# Designing a minibinder against centromere protein S

The target was centromere protein S from tetrapods, possibly a single domain of it, and the starting design was a 94-residue minibinder with four helices. Nothing here was made or tested in a laboratory: all structures and outcomes were computed.

Target sequence: MEEEAETEEQQRFSYQQRLKAAVHYTVGCLCEEVALDKEMQFSKQTIAAISELTFRQCENFAKDLEMFARHAKRTTINTEDVKLLARRSNSLLKYITDKSEEIAQINLERKAQKKKKSEDGSKNSRQPAEAGVVESEN

Starting design: DNDDDAEELIVLGLLFGVAVVSGDEEEAEELLEEIEEVLGPGSSITKILMSGFREAREIEKENKDDSSSSRYVLIYLFALLFLLIFVFKFKKNN

The predicted pose of the binder on its target:
């Protein structure tokens, strides 16, 4: 009942369990949709196995991204780390690069449009480069 | 073949994960809208997955001061992405 101060390890464990529960719930929902569509059933054990395997594989991907960022002496994961994750697929690398540039261009245009409304004059290209990709210089 | 849509979803999901943990809310929203558009917003599977993606953003906001929380948010986002690709390919092949 009372709110206890949790240790750092207890907070991390609670957070992990919350996320594992979210993955398990989502797997259950998706399995139910597939079961209805394909007229089949998934046992609780099958859903649990899928959930555990999915979580474990994605944990490995996240740890790789953290390692790539840390090797680059950053504390924040960015698009360059995603490119390293996909380094063996030229098609994924191209898609990652093209989409990232597209989104950056859209955000740049949105910011420039807001400045045009307030300045009403000649506009210099003054965009925050890599906004939201690099947060700190640790 | 049909792998172009799957590759697009993979890329959008990965970039969404980066935007979320970077705190770039505008980029995250743009990517989320594109993911929903590719999935087709009318299906229950899309609604389930989009709800999951939005939840991950909220979890990151609650824990942005804890760098280890970004790991678990990424795990959840990648799990949603993996499941998304699996369901997407499963439905298209049948």
């Amino acid at each position: 009942m009372e709110e206890e101060a949790e240790t750092e390890e207890q907070q991390r464990f609670s957070y992990q369990q919350r996320l594992k529960a979210a993955v398990h719930y989502t797997v259950g929902c998706l399995c139910e949709e597939v079961a209805l569509d394909k007229e089949m059933q998934f046992s609780k054990q099958t859903i649990a196995a899928i959930s555990e395997l999915t979580f474990r594989q994605c944990e490995n991907f996240a740890k790789d991204l953290e390692m790539f960022a840390r090797h680059a002496k950053r504390t924040t994961i960015n698009t360059e780390d995603v490119k390293l994750l996909a380094r063996r697929s030229n098609s994924l690398l191209k898609y990652i690069t093209d989409k990232s540039e597209e989104i950056a261009q859209i955000n740049l245009e949105r910011k420039a449009q807001k400045k045009k409304k307030s300045e009403d004059g000649s506009k210099n290209s003054r965009q925050p480069a890599e906004a939201g990709v690099v947060e700190s210089e640790n | 073949d049909n792998d172009d849509d799957a590759e697009e979803l993979i890329v959008l999901g990965l970039l969404f994960g980066v935007a979320v943990v970077s705190g770039d809310e505008e980029e995250a929203e743009e990517l989320l809208e594109e993911i929903e558009e590719v999935l087709g917003p009318g299906s229950s599977i899309t609604k389930i997955l989009m709800s999951g993606f939005r939840e991950a953003r909220e979890i990151e906001k609650e824990n942005k001061d804890d760098s280890s929380s970004s790991r678990y948010v990424l795990i959840y986002l990648f799990a949603l992405l993996f499941l998304l690709i699996f369901v997407f390919k499963f439905k298209k092949n049948n």

Binder helix 1 lay against target I77, V82 and the stretch from S91 to K99, while helix 2 reached target I103 and R110. Helices 3 and 4 met the target's N-terminal helix, with helix 4 also touching target T54 to E66. This design was the first lead.

## Round 1: L12→R/L15→N

Both leucines, in binder helix 1, packed against target K99. With the two swaps, the design was far less likely to bind, by the model, and was dropped. It had no reliable pose. Polar replacements may have lost packing on the lysine's hydrocarbon stem, and arginine may have repelled its charge.

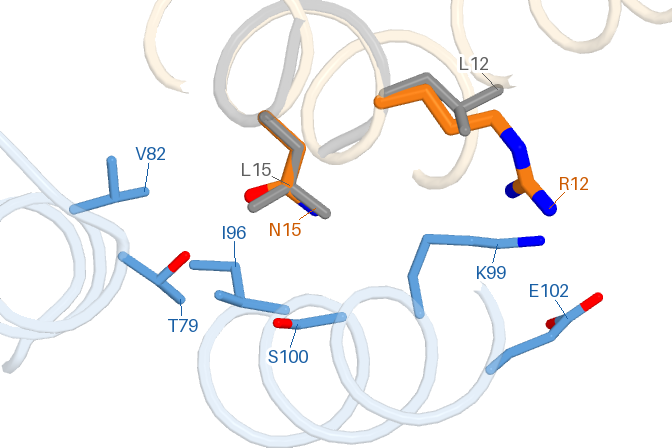
L12→R/L15→N laid onto the earlier pose near target I96, K99 and S100, with old side chains gray, new ones orange and target residues blue. Dashes in these pictures mark polar contacts in a single prediction; the discussion ignores those that don't recur across predictions.

## Round 2: S69→L

S69, in helix 4, touched target Y15 and hydrogen-bonded to it through the backbone. Predicted binding was essentially unchanged, so serine stayed. Leucine packed on target R12 and Y15 without that bond, perhaps an even trade.

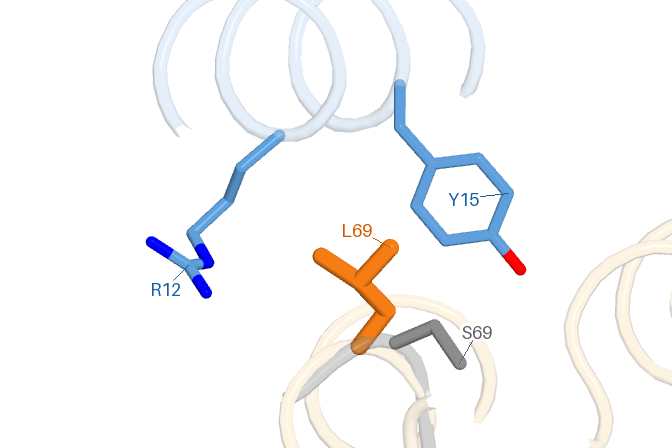
S69→L beside target R12 and Y15.

## Round 3: V11→I/V18→L/Y76→L

In helix 1, V11 contacted target Y95, I96 and K99, and V18 met target I77 and N78. Y76, in helix 4, covered target L19, A22 and V23. The combination was computed to be highly unfavorable and was discarded. The binder could not be placed confidently, leaving the cause unclear; even hydrophobic replacements may have the wrong shape.

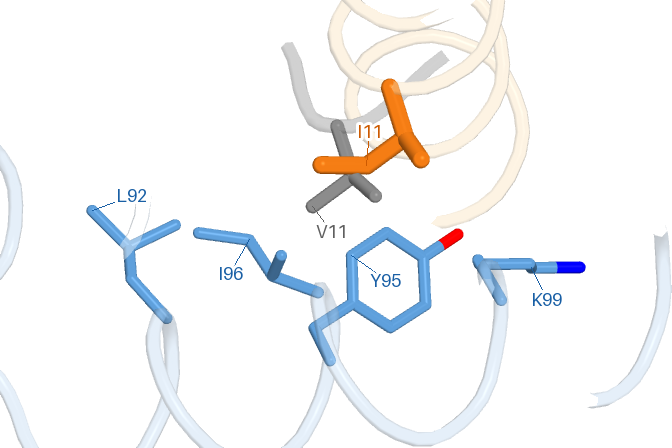
V11→I with target L92, Y95, I96 and K99.

## Round 4: E27→T

E27, in helix 2, rested on target I103. The modelled interaction got stronger, and this variant became the current lead. Threonine kept that contact; elsewhere, binder L74 and L83 picked up target A62 and T26, respectively, while binder E62 lost its salt bridge to target R18. An uncharged side chain plausibly suited the neighboring isoleucine better.

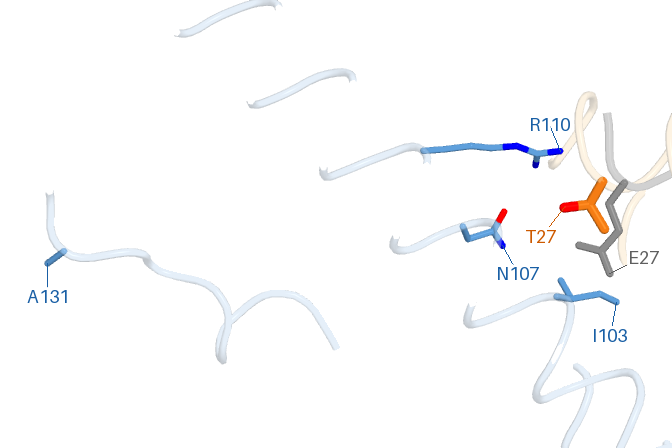
E27→T near target I103, N107 and R110.

## Round 5: I45→T

I45, in helix 3, packed against target C29, L30 and E33. The swap left predicted binding about level and was not kept. Threonine only grazed target L30 and E33, suggesting that the fuller contact contributed little.

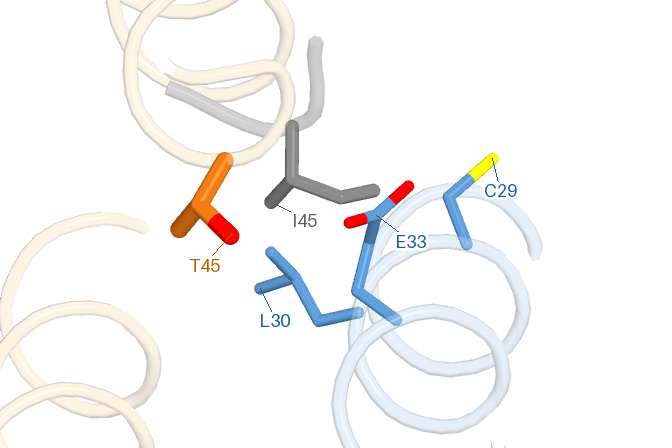
I45→T beside target C29, L30 and E33.

## Round 6: E33→K

Binder E33, in helix 2, had no consistent contact with the target. Reversing its charge was computed to be neutral, and the current lead stood. Lysine also found no partner, which probably explains the indifference.

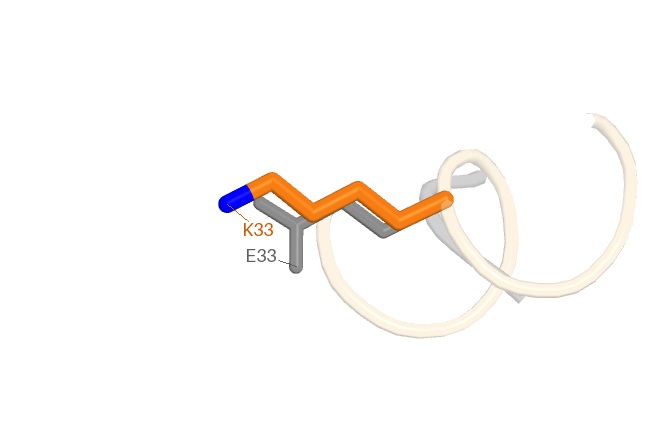
Binder E33→K, with no target residue near enough to draw.

## Round 7: S44→K

S44, in helix 3, brushed target E33. The design was about as likely to bind as before, by the model, so the swap was set aside. Despite its complementary charge, lysine made only the same faint contact.

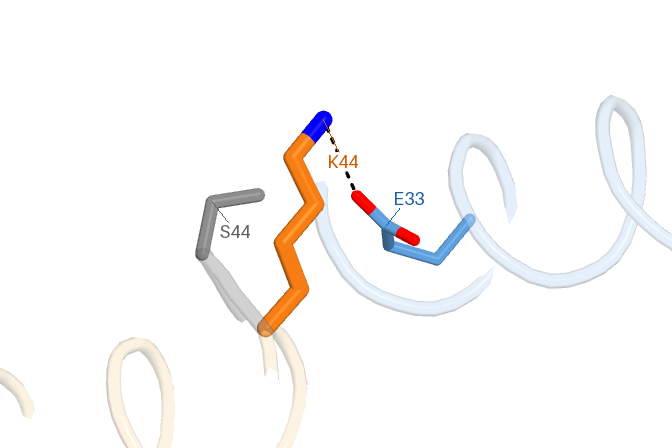
S44→K next to target E33.

## Round 8: L74→D

L74, in helix 4, leaned on target A62. Predicted binding was weaker, and leucine was retained. Aspartate scarcely reached target A62 and I77, although binder E62 regained its salt bridge. A short, charged side chain is costly to strip of water, and probably suited this nonpolar patch poorly.

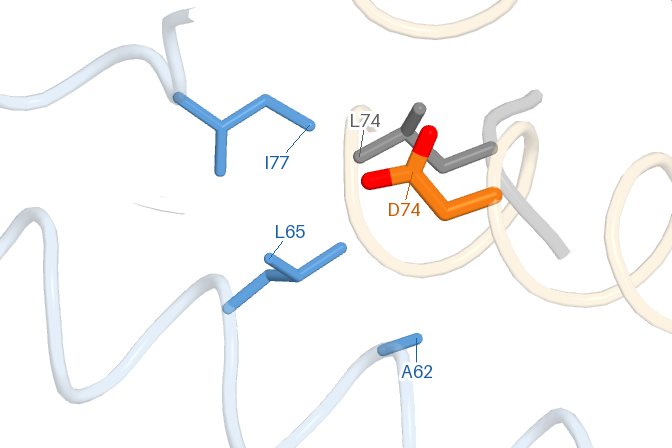
L74→D with target A62, L65 and I77.

## Round 9: V11→Y/S69→M/L83→N

V11 sat against target Y95, I96 and K99, S69 against target Y15, and L83, in helix 4, against target T26, V27 and L30. The modelled interaction got much weaker, and the set was rejected.

Binder Y11 exchanged target K99 for L92, M69 added target R12, and N83 held only target L30. Binder E7, I10 and F90 also lost contacts. Crowding at 11 or lost hydrophobic packing at 83 could have been responsible.

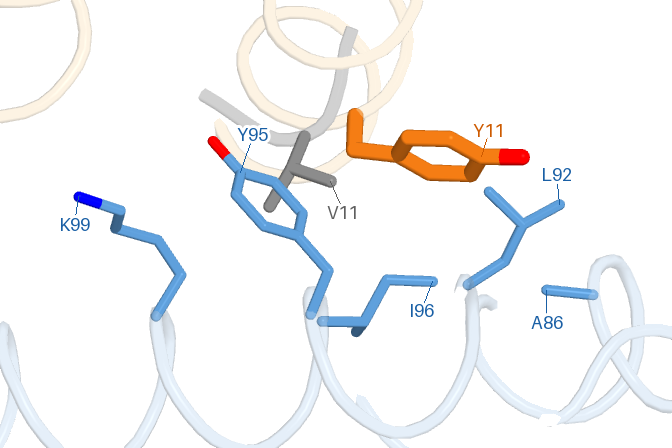
V11→Y among target L92, Y95, I96 and K99.

## Round 10: E7→K

E7, in helix 1, hydrogen-bonded to target S91 and packed on target L92 and Y95. Predicted binding hardly moved, so glutamate remained. Lysine kept only target Y95, to which binder D4 gained a possibly compensating hydrogen bond.

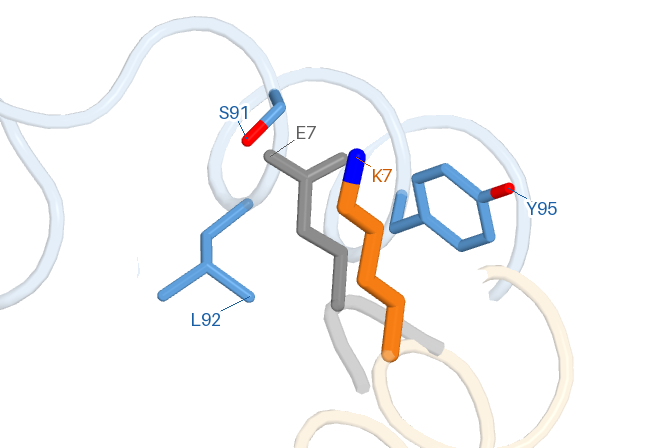
E7→K beside target S91, L92 and Y95.

## Round 11: S44→K/E55→Y

In helix 3, S44 skimmed target E33, while E55 had no regular partner. The pair was computed to be favorable and entered the current lead.

Binder K44 now packed on target E33, and Y55 lightly touched target R18. Binder N63, L83 and F90 gained contacts, while L12 and L74 lost some. Since S44→K alone had been neutral, the tyrosine or the pairing probably mattered, though its faint contact explained little.

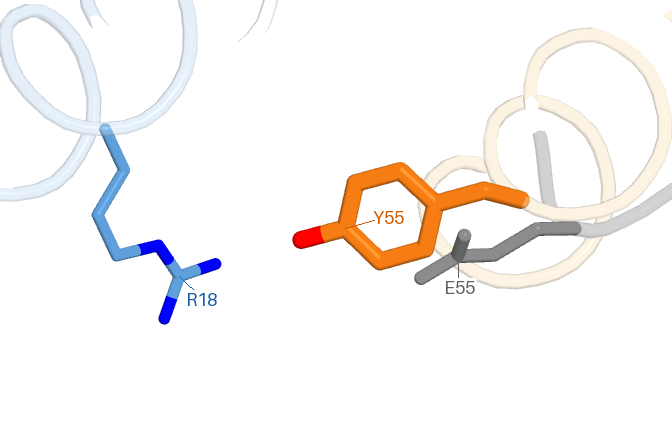
E55→Y near target R18.

## Round 12: E8→K/Y76→F

E8, in helix 1, made no lasting contact, whereas Y76 lay over target L19, A22 and V23. The modelled interaction held steady, and neither swap was adopted. K8 remained free and F76 kept the same partners, suggesting that the tyrosine's hydroxyl was dispensable.

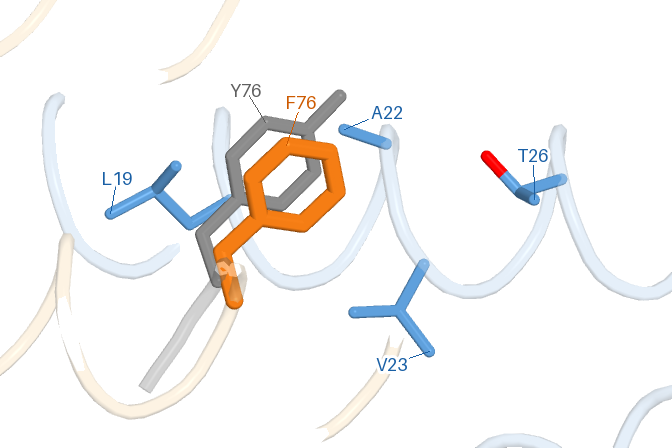
Y76→F against target L19, A22, V23 and T26.

## Round 13: L31→K/I59→A/F78→R

L31, in helix 2, touched target I103; I59, in helix 3, touched target Y15; and F78, in helix 4, met target C58, F61 and L65. Predicted binding was far weaker, so the current lead stayed. No dependable pose emerged. Placing charges against hydrophobic surfaces was a plausible cause, as was shortening residue 59.

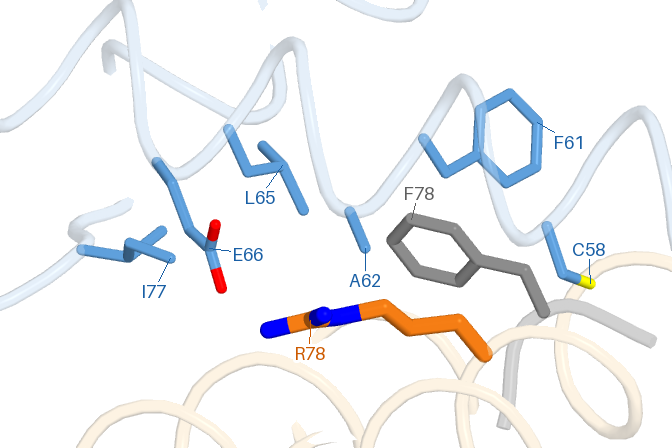
F78→R with target C58, F61, A62 and L65.

## Round 14: V11→S/I45→T/F78→L

V11 contacted target Y95, I96 and K99; I45, target L30 and E33; and F78, target C58, F61 and L65. This variant was more likely to bind, by the model, and took over as the current lead.

Binder S11 kept target Y95 and I96, T45 kept its partners, and L78 traded target L65 for A62. Binder L12 regained target K99, and L15 reached target S100. Smaller side chains may have let the helices settle closer, although no single swap could be credited.

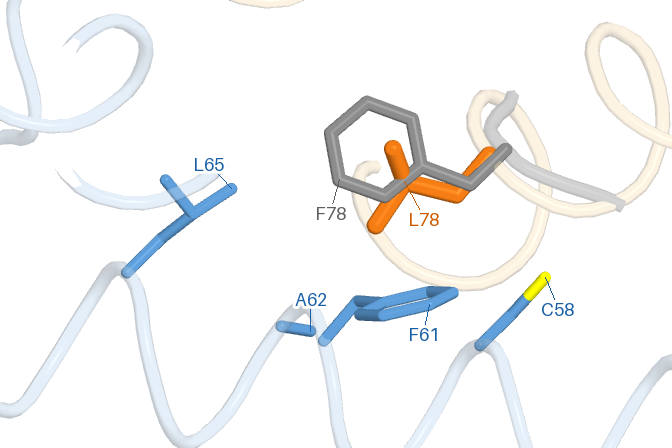
F78→L among target C58, F61, A62 and L65.

## Round 15: E7→L/E8→K/K91→F

E7 lay against target S91, L92 and Y95, hydrogen-bonding to the serine, and E8 now touched target Y95. K91, in helix 4, had no stable contact. Predicted binding was stronger, and all three swaps joined the current lead.

Binder L7 packed on target L92 and Y95 without the hydrogen bond, K8 stayed on target Y95, and F91 reached target V34 and D37. Added hydrophobic coverage at either end of the binder may have helped.

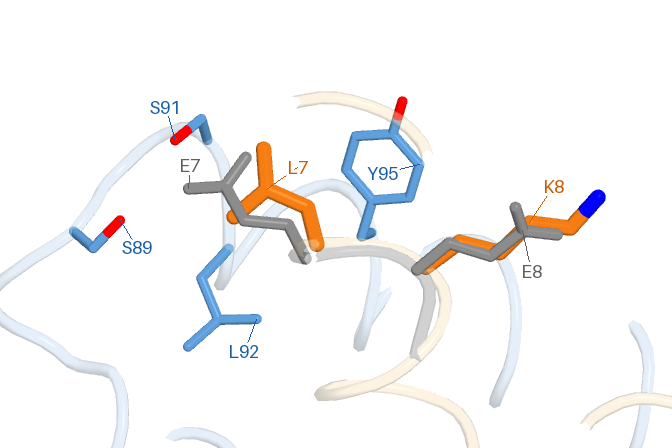
E7→L/E8→K near target S91, L92 and Y95.

## Round 16: L7→R/Y72→N/L83→Y

L7 packed on target L92 and Y95. In helix 4, Y72 met target Q16, and L83 met target V27 and L30. These swaps were computed to be strongly unfavorable and were not carried forward.

Binder R7 exchanged target L92 for S91, N72 shifted to target Y15 and L19, and Y83 added a hydrogen bond to target T54. Binder K44 and T45 lost their contacts, so the bulky tyrosine may have pushed helix 3 away, though the other swaps could also have contributed.

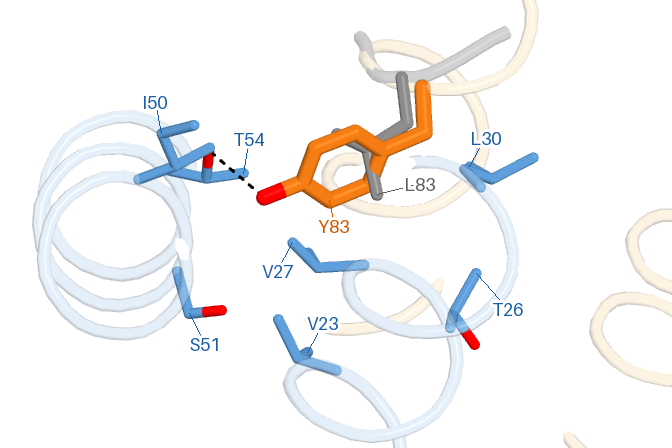
L83→Y with target V27, L30 and T54.

## The final design

The round 15 design was the best overall, with a confidently modelled interface and far stronger predicted binding than the start. It carried E7→L/E8→K/V11→S/E27→T/S44→K/I45→T/E55→Y/F78→L/K91→F.

Final sequence: DNDDDALKLISLGLLFGVAVVSGDEETAEELLEEIEEVLGPGSKTTKILMSGFRYAREIEKENKDDSSSSRYVLIYLLALLFLLIFVFKFFKNN

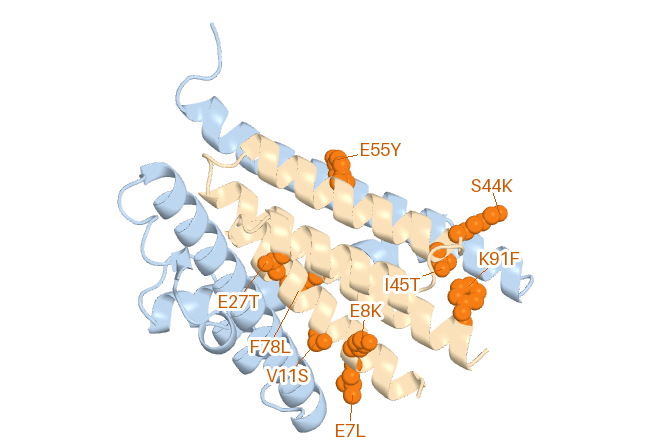
The final complex, with the target pale blue, the binder pale orange and side chains that differ from the start as orange spheres.

## What this target wants from a binder

The predictions favor a largely hydrophobic interface carried by binder helices 1 and 4. In helix 1, they favor leucine at 7 against target L92 and Y95, a small residue at 11, and leucines at 12 and 15 along target K99. In helix 4, they favor leucine at 74 and 78 near target A62, an aromatic ring at 76 over target L19, A22 and V23, leucine at 83 against target V27 and L30, and phenylalanine at 91 beside target V34.

Elsewhere, they favor threonine at binder 27 and leucine at 31 beside target I103, and tyrosine at 55 together with lysine at 44. Binder E26 and E30 formed salt bridges with target R110, but were never varied. Binder positions 33, 45 and 69 tolerated substitution.

The predictions disfavor aspartate at binder 74 and, more tentatively, charged or polar residues at 12, 15, 31 and 78, added bulk at 11, and asparagine or tyrosine at 83. Apart from positions 27 and 74, these preferences rest on combined swaps, so individual contributions remain uncertain.